The target was the nucleoid-associated protein DC049_02235 from Spirochaetota.

Target sequence: MFPDMHKLAKLAMDLQQNISRTEKEMAAMEFEASAGGDMVKVKINGQHRLVAVKISDELFAGQDREMLEDLLIAAFNQAQELAEKAKNDIIKKTAGSIDPSVIGKFT

Starting nanobody (VHH) binder, numbered sequentially along the chain: QVQLVESGGGLVQAEGSLRLSCLVSGDVSGIIALGWYRQAPGKQREFVARILSSGSTFYADSVRGRFTISKDNSKKTLYLQMGSLQPEDTAVYYCRLIGQDSYWGQGTQVTVSS

All structures and outcomes here were computed, with none measured in an assay.

## Candidate 1

The binder received valine in place of Phe58 (CDR2), which had rested against target Gly62, and alanine in place of Gly99 (CDR3), whose backbone had hydrogen-bonded to that of target Gly36. Probably, these changes left the binder holding the target more tightly, and they were carried forward. Val58 grazed target Asp64, Ala99 kept the backbone bond, and binder Gln100 gained a hydrogen bond to the backbone of target Ala74. Alanine may have stiffened the loop, although neither change was tested alone.

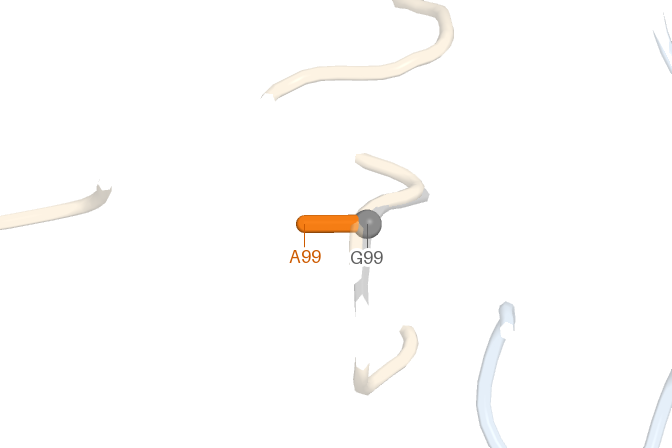
Alanine in place of Gly99, with old side chains gray, new ones orange and target residues blue, though none is near enough to appear here. Each close-up shows one of several predicted models, with close polar atoms joined by dashes; the text goes by what most predictions agree on, which may be fewer bonds.

## Candidate 2

Glutamate replaced binder Ser56 (CDR2), a hydrogen-bond partner of target Glu66, and phenylalanine replaced Ala99, backbone-bonded to target Gly36. Should these changes be adopted, the prediction ran, the target would be held far more weakly. No reliable complex emerged. Glutamate may have repelled target Glu66, or the ring may have disturbed CDR3.

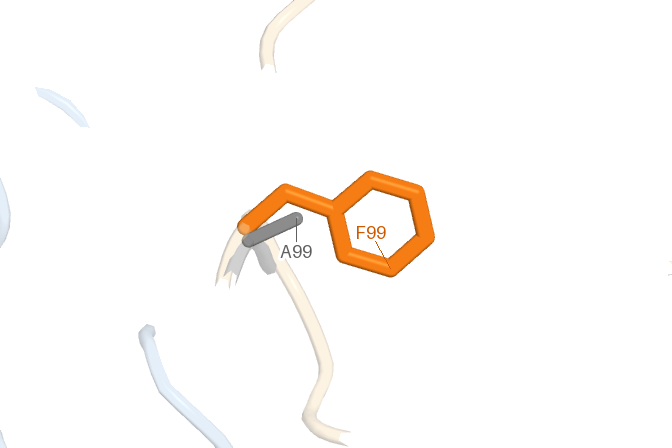
Phenylalanine in place of Ala99, with no target residue near enough to draw.

## Candidate 3

Phenylalanine replaced binder Ile32 (CDR1), which lay against Asp70 and Leu71 on a target helix. Isoleucine replaced Leu52 (CDR2), which covered target Glu66 and Met67, and lysine replaced Arg96 (CDR3), salt-bridged to target Glu58. The modelled variant engaged the target less strongly than the running best did. Phe32 additionally reached target Ala74 and Ile52 kept its partners, but Lys96 only brushed target Met39 and Glu58. Although binder Arg50 took over the salt bridge, Ser56 lost its hydrogen bond, so the rearrangement plausibly cost more than it gained.

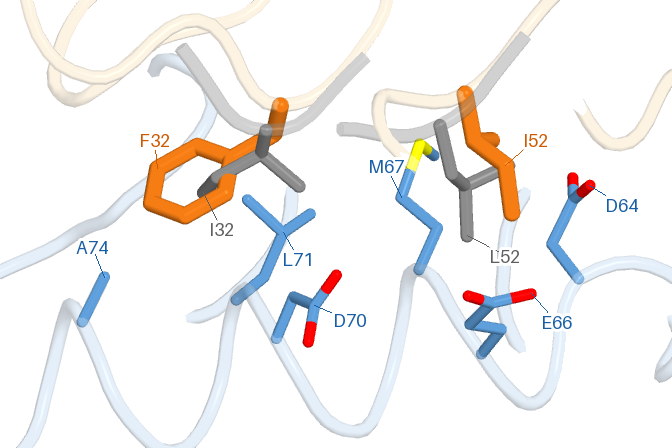
Phenylalanine in place of Ile32 and isoleucine in place of Leu52, with target Glu66, Met67, Asp70, Leu71 and Ala74.

## Candidate 4

In the binder's CDR3, alanine replaced Ile98, which touched target Met39, and threonine replaced Ser102, which skimmed the target's Gly36–Gly37 loop. These changes were predicted to hurt binding severely, and no dependable pose was found. Alanine probably left too little hydrophobic surface against the methionine.

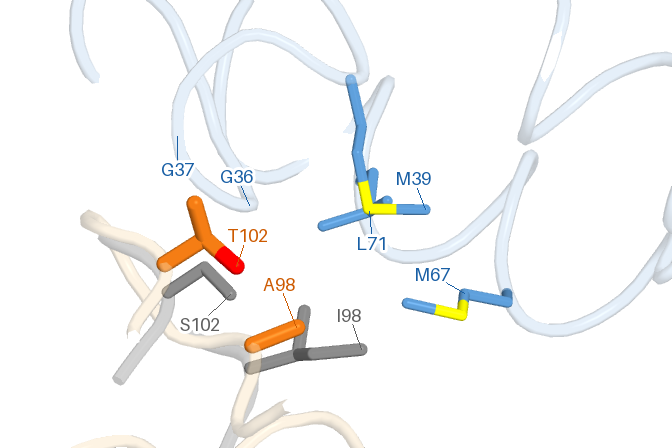
Alanine in place of Ile98 and threonine in place of Ser102, with target Gly36, Gly37, Met39 and Met67.

## Candidate 5

Methionine replaced binder Ile32, beside target Asp70 and Leu71, and leucine replaced Ile98, beside target Met39. Phenylalanine replaced Gln100 (CDR3), which had hydrogen-bonded to target Gln78 and to the backbone of target Ser34, Gly36, Gly37 and Ala74. The changes probably left the binder gripping far less tightly, with no credible complex modelled. Losing the glutamine amide was a likely cause, since phenylalanine's side chain cannot replace its hydrogen bonds.

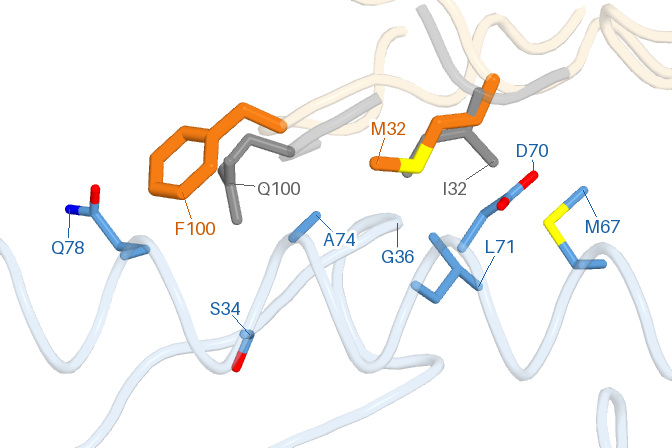
Phenylalanine in place of Gln100 and methionine in place of Ile32, with target Ser34, Asp70, Leu71, Ala74 and Gln78.

## Candidate 6

Histidine replaced binder Val58, which grazed target Asp64, and leucine replaced Ile98, which touched target Met39. With both adopted, the target was expected to be held more weakly. His58 settled against target Asp64, and Leu98 extended to target Gly36 and Met67. However, binder Ile32 left target Asp70 and Gln100 lost its bond to target Ala74, losses that may have outweighed the added packing.

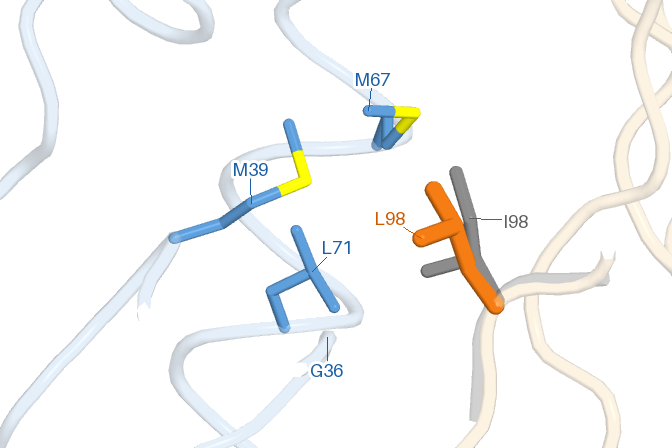
Leucine in place of Ile98, with target Gly36, Met39, Met67 and Leu71.

## Candidate 7

Valine replaced binder Ile32, which lay against target Asp70 and Leu71, and lysine replaced Val58, at the edge of target Asp64. The variant was computed to engage the target far more strongly, and became the running best. Val32 kept both partners, while Lys58 leaned on target Asp64 and hydrogen-bonded to the backbone of target Gln63. Binder Arg50 gained a salt bridge to target Glu66, although Ser54 and Gln100 gave up some hydrogen bonds. Positive charge probably suited this acidic stretch, but valine may also have contributed.

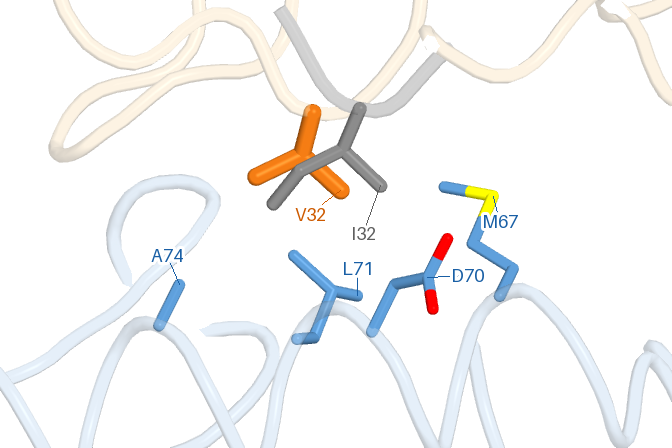
Valine in place of Ile32, with target Met67, Asp70, Leu71 and Ala74.

## Candidate 8

Histidine replaced binder Lys58, which engaged target Gln63 and Asp64, and tyrosine replaced Asp101 (CDR3), which skimmed target Gly36 and Gly37. Predicted binding suffered badly. His58 stayed against target Asp64 without the backbone bond, binder Arg50 lost its bridge to target Glu66, and Tyr101 gained nothing. The shorter, mostly neutral histidine seemed a poor substitute for lysine.

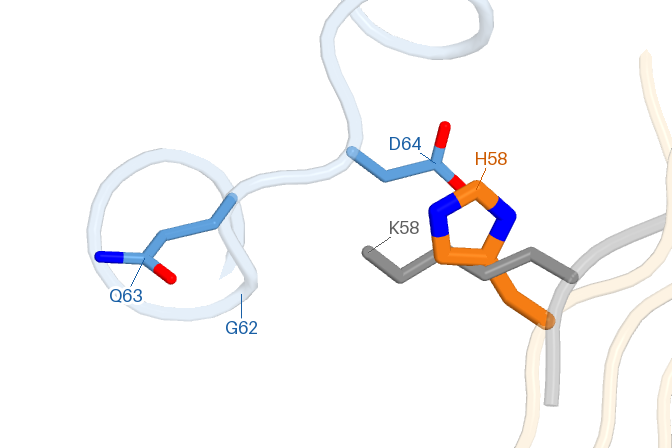
Histidine in place of Lys58, with target Gly62, Gln63 and Asp64.

## Candidate 9

Histidine replaced binder Arg50 (CDR2), which formed salt bridges with target Asp64 and Glu66 and lay against Met67. Tyrosine replaced Ala99, backbone-bonded to target Gly36. Probably, the pair left the binder attached far less tightly, and no trustworthy pose emerged. Lost charge or an oversized ring in CDR3 could each have been responsible.

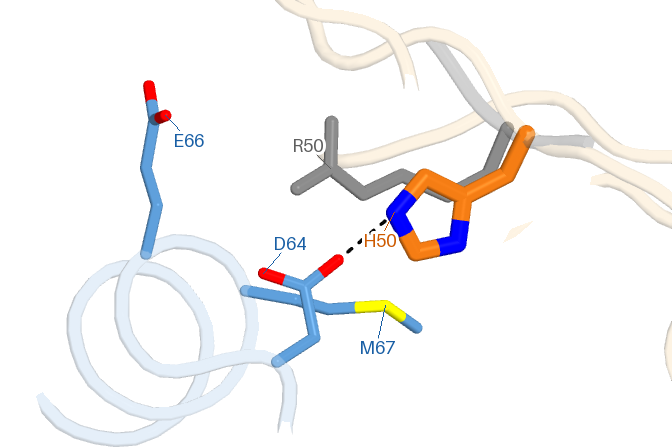
Histidine in place of Arg50, with target Asp64, Glu66 and Met67.

## Candidate 10

Arginine replaced binder Ser29 (CDR1), which had no steady partner. Leucine replaced Ile98, which touched target Met39 and Met67, and threonine replaced Ala99, backbone-bonded to target Gly36. Should these be adopted, the target was predicted to be held more tightly, and all were carried forward. Arg29 made no lasting contact, Leu98 added target Gly36, Thr99 kept the backbone bond, and binder Gln100 hydrogen-bonded to target Gln78. CDR3 may have seated better, but leucine had also appeared in candidates 5 and 6, so it could not take sole credit.

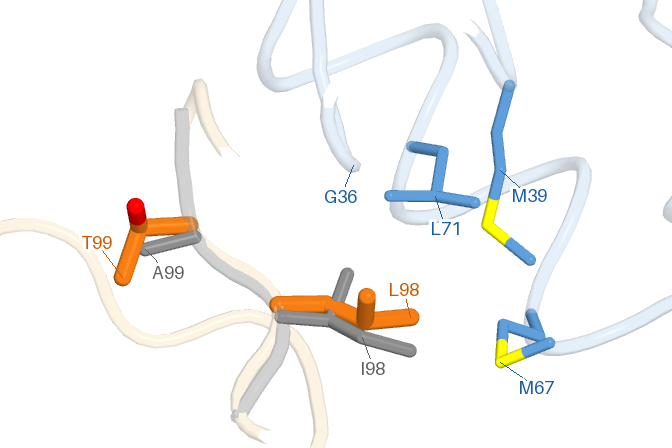
Leucine in place of Ile98 and threonine in place of Ala99, with target Gly36, Met39, Met67 and Leu71.

## Candidate 11

Glutamate replaced binder Leu52, which covered target Glu66 and Met67, and glycine replaced Arg96, salt-bridged to target Glu58. Asparagine replaced Ser102, at the fringe of the target's glycine loop. The variant was predicted to engage far less strongly than the running best, with no convincing complex. Adding an acid and removing a base probably both conflicted with this negatively charged surface.

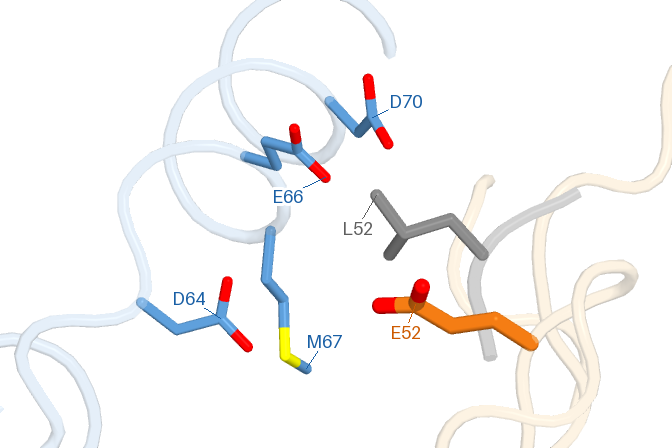
Glutamate in place of Leu52, with target Asp64, Glu66, Met67 and Asp70.

## Candidate 12

Lysine replaced binder Leu52, which lay over target Glu66 and Met67, and leucine replaced Ser102, which skimmed target Gly36 and Gly37. The changes greatly hurt computed binding. Lys52 formed salt bridges with target Glu66 and Asp70 but left Met67, while Leu102 pressed on target Gly36 and binder Gln100 lost its bond to target Gln78. Hydrophobic cover for the methionine may have mattered more than extra charge pairing.

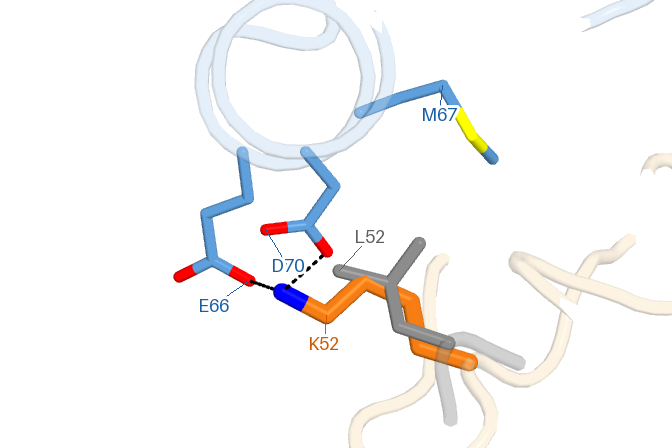
Lysine in place of Leu52, with target Glu66, Met67 and Asp70.

## Candidate 13

Phenylalanine replaced binder Thr99, backbone-bonded to target Gly36. Serine replaced Asp101 and isoleucine replaced Ser102, both of which had skimmed target Gly36 and Gly37. These changes probably left the binder holding far less tightly, and no reliable pose was obtained. As in candidates 2 and 9, an aromatic residue 99 may have distorted CDR3.

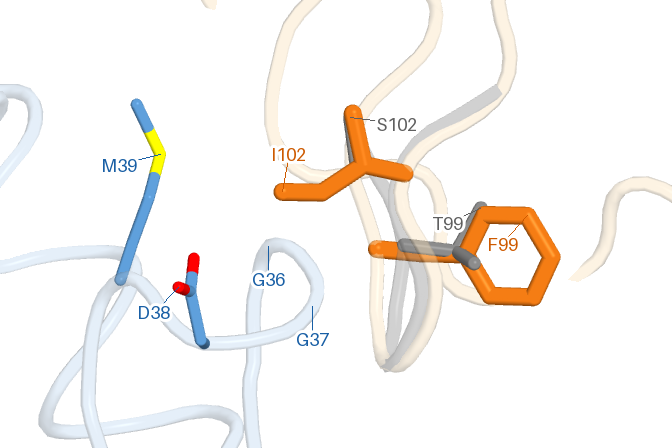
Isoleucine in place of Ser102 and phenylalanine in place of Thr99, laid onto the earlier design's pose, with target Gly36, Gly37, Asp38 and Met39.

## Candidate 14

Threonine replaced binder Arg96, salt-bridged to target Glu58, and methionine replaced Leu98, which nestled against target Gly36, Met39 and Met67. Were these adopted, the target was expected to be held more weakly. Met98 kept the same partners, whereas Thr96 had no steady contact, pointing to the lost salt bridge as the likelier cause.

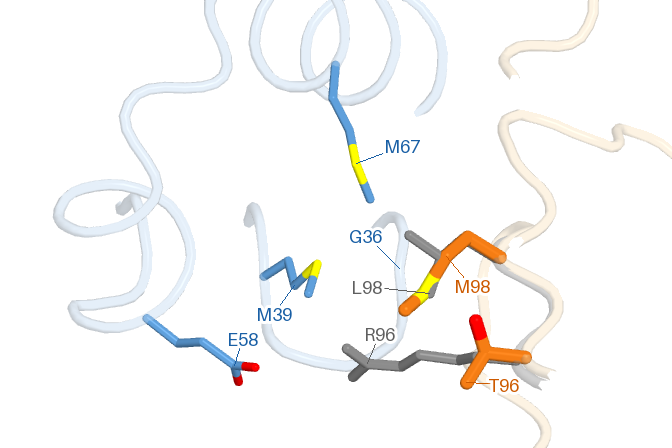
Methionine in place of Leu98 and threonine in place of Arg96, with target Gly36, Met39, Glu58 and Met67.

## Candidate 15

Isoleucine replaced binder Leu98, which touched target Gly36, Met39 and Met67, and glutamate replaced Ser102, at the edge of the target's glycine loop. The modelled variant engaged the target less strongly than the running best did. Ile98 kept the methionines but lost target Gly36, Glu102 remained peripheral, and binder Gln100 lost its bond to target Gln78. Looser loop packing or the added negative charge could have explained the decline.

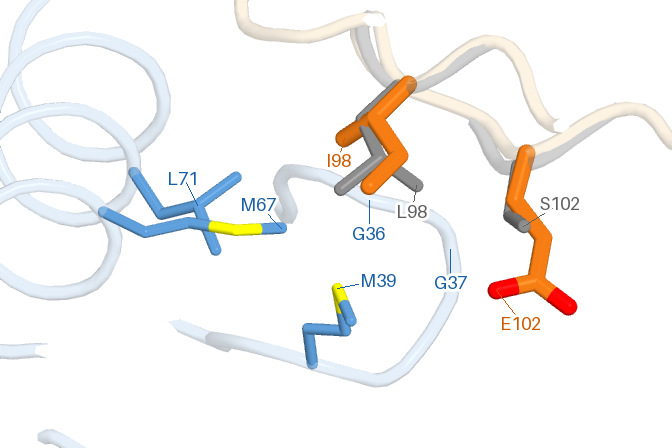
Isoleucine in place of Leu98 and glutamate in place of Ser102, with target Gly36, Gly37, Met39 and Met67.

## Candidate 16

Lysine replaced binder Arg50, which bridged target Asp64 and Glu66, and threonine replaced Ser56, hydrogen-bonded to target Glu66. Tryptophan replaced Leu98, which sat against target Gly36, Met39 and Met67. Together they hurt predicted binding. Thr56 and Trp98 kept their predecessors' partners, but Lys50 no longer bridged to target Glu66. Binder Val32 also left target Asp70, and Gln100 lost its bond to target Gln78. Arginine's broader charged tip probably spanned the acids better, and tryptophan's bulk may have shifted the fit.

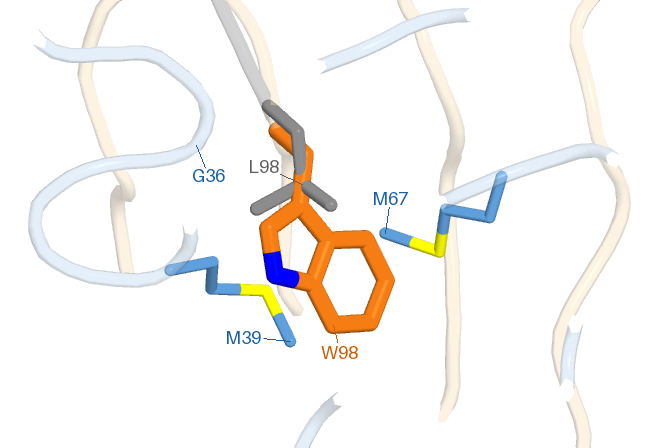
Tryptophan in place of Leu98, with target Gly36, Met39 and Met67.

## Candidate 17

Tryptophan replaced binder Val32, beside target Asp70 and Leu71, and glutamine replaced Arg50, paired with target Asp64 and Glu66. Threonine replaced Gln100, hydrogen-bonded to target Gly36, Gly37 and Gln78. Probably, the binder was left gripping far less tightly, with no credible complex modelled. Crowding at the helix, lost charge and threonine's short reach were all plausible causes.

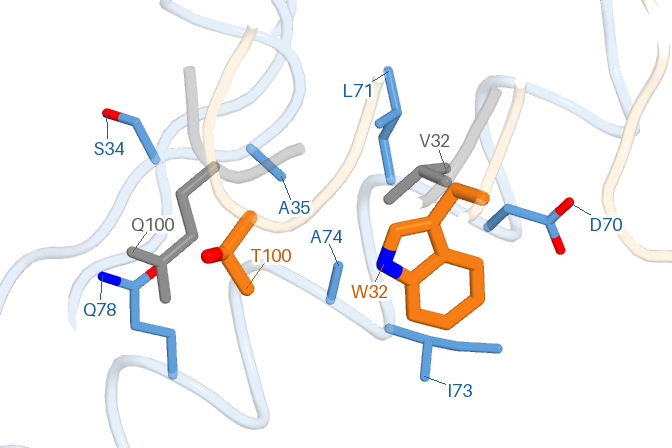
Threonine in place of Gln100 and tryptophan in place of Val32, with target Ser34, Asp70, Leu71, Ala74 and Gln78.

## Candidate 18

Asparagine replaced binder Arg96, salt-bridged to target Glu58, and phenylalanine replaced Thr99, backbone-bonded to target Gly36. Should both be adopted, the target was predicted to be held far more weakly, and no dependable pose emerged. The pair combined earlier suspects: lost charge at position 96 and a ring at 99.

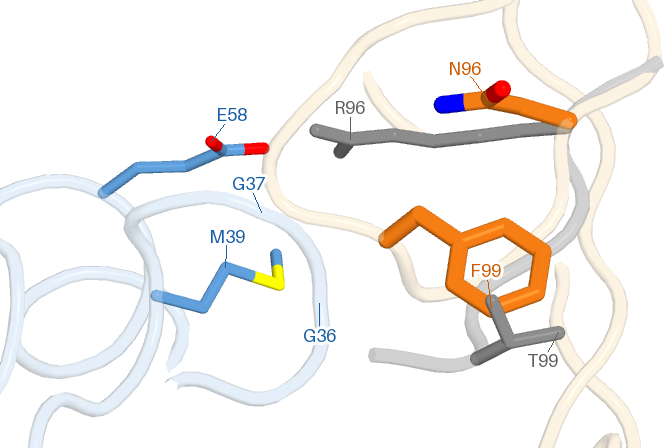
Phenylalanine in place of Thr99 and asparagine in place of Arg96, laid onto the earlier design's pose, with target Gly36, Gly37, Met39 and Glu58.

## Final design

Candidate 10 was best overall, with a confidently modelled interface and far stronger predicted binding than the starting binder. It differed from the start in carrying Arg29, Val32, Lys58, Leu98 and Thr99.

Final sequence: QVQLVESGGGLVQAEGSLRLSCLVSGDVRGIVALGWYRQAPGKQREFVARILSSGSTKYADSVRGRFTISKDNSKKTLYLQMGSLQPEDTAVYYCRLLTQDSYWGQGTQVTVSS

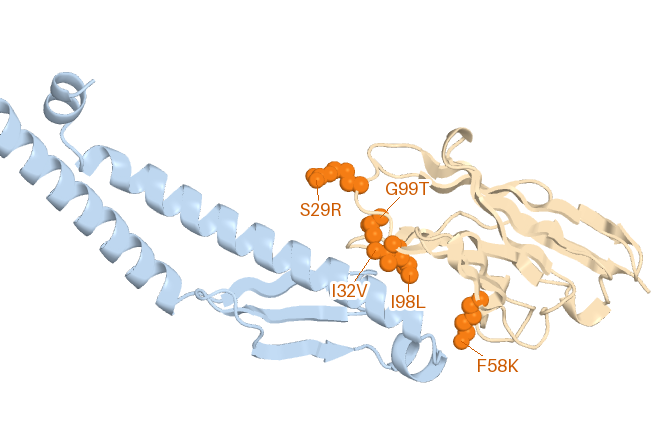
The whole final complex, with the target pale blue, the binder pale orange and side chains that differ from the start as orange spheres.

## What the predictions favored

Because changes always came in groups, preferences at single positions remained inferences. The predictions favored long, basic binder side chains facing the target's acids: Arg50 at Asp64 and Glu66, Lys58 at Asp64 and the neighboring backbone, and Arg96 at Glu58. A small hydroxyl residue, binder Ser56, also suited target Glu66.

Modest aliphatic side chains were favored at the hydrophobic sites, with binder Val32 against target Leu71, Leu52 over target Met67, and Leu98 against target Met39 and Met67. Along the target's Gly36–Gly37 loop, the predictions favored backbone pairing through a small binder residue 99 and Gln100, whose side chain also reached target Gln78.

They argued against aromatic rings at binder position 99, either charge at 52, an acid at 56, histidine at 58, bulkier residues at 32, and very small or very large ones at 98. Every candidate that replaced binder Arg50, Arg96, Gln100 or Ser102 was also predicted to bind more weakly.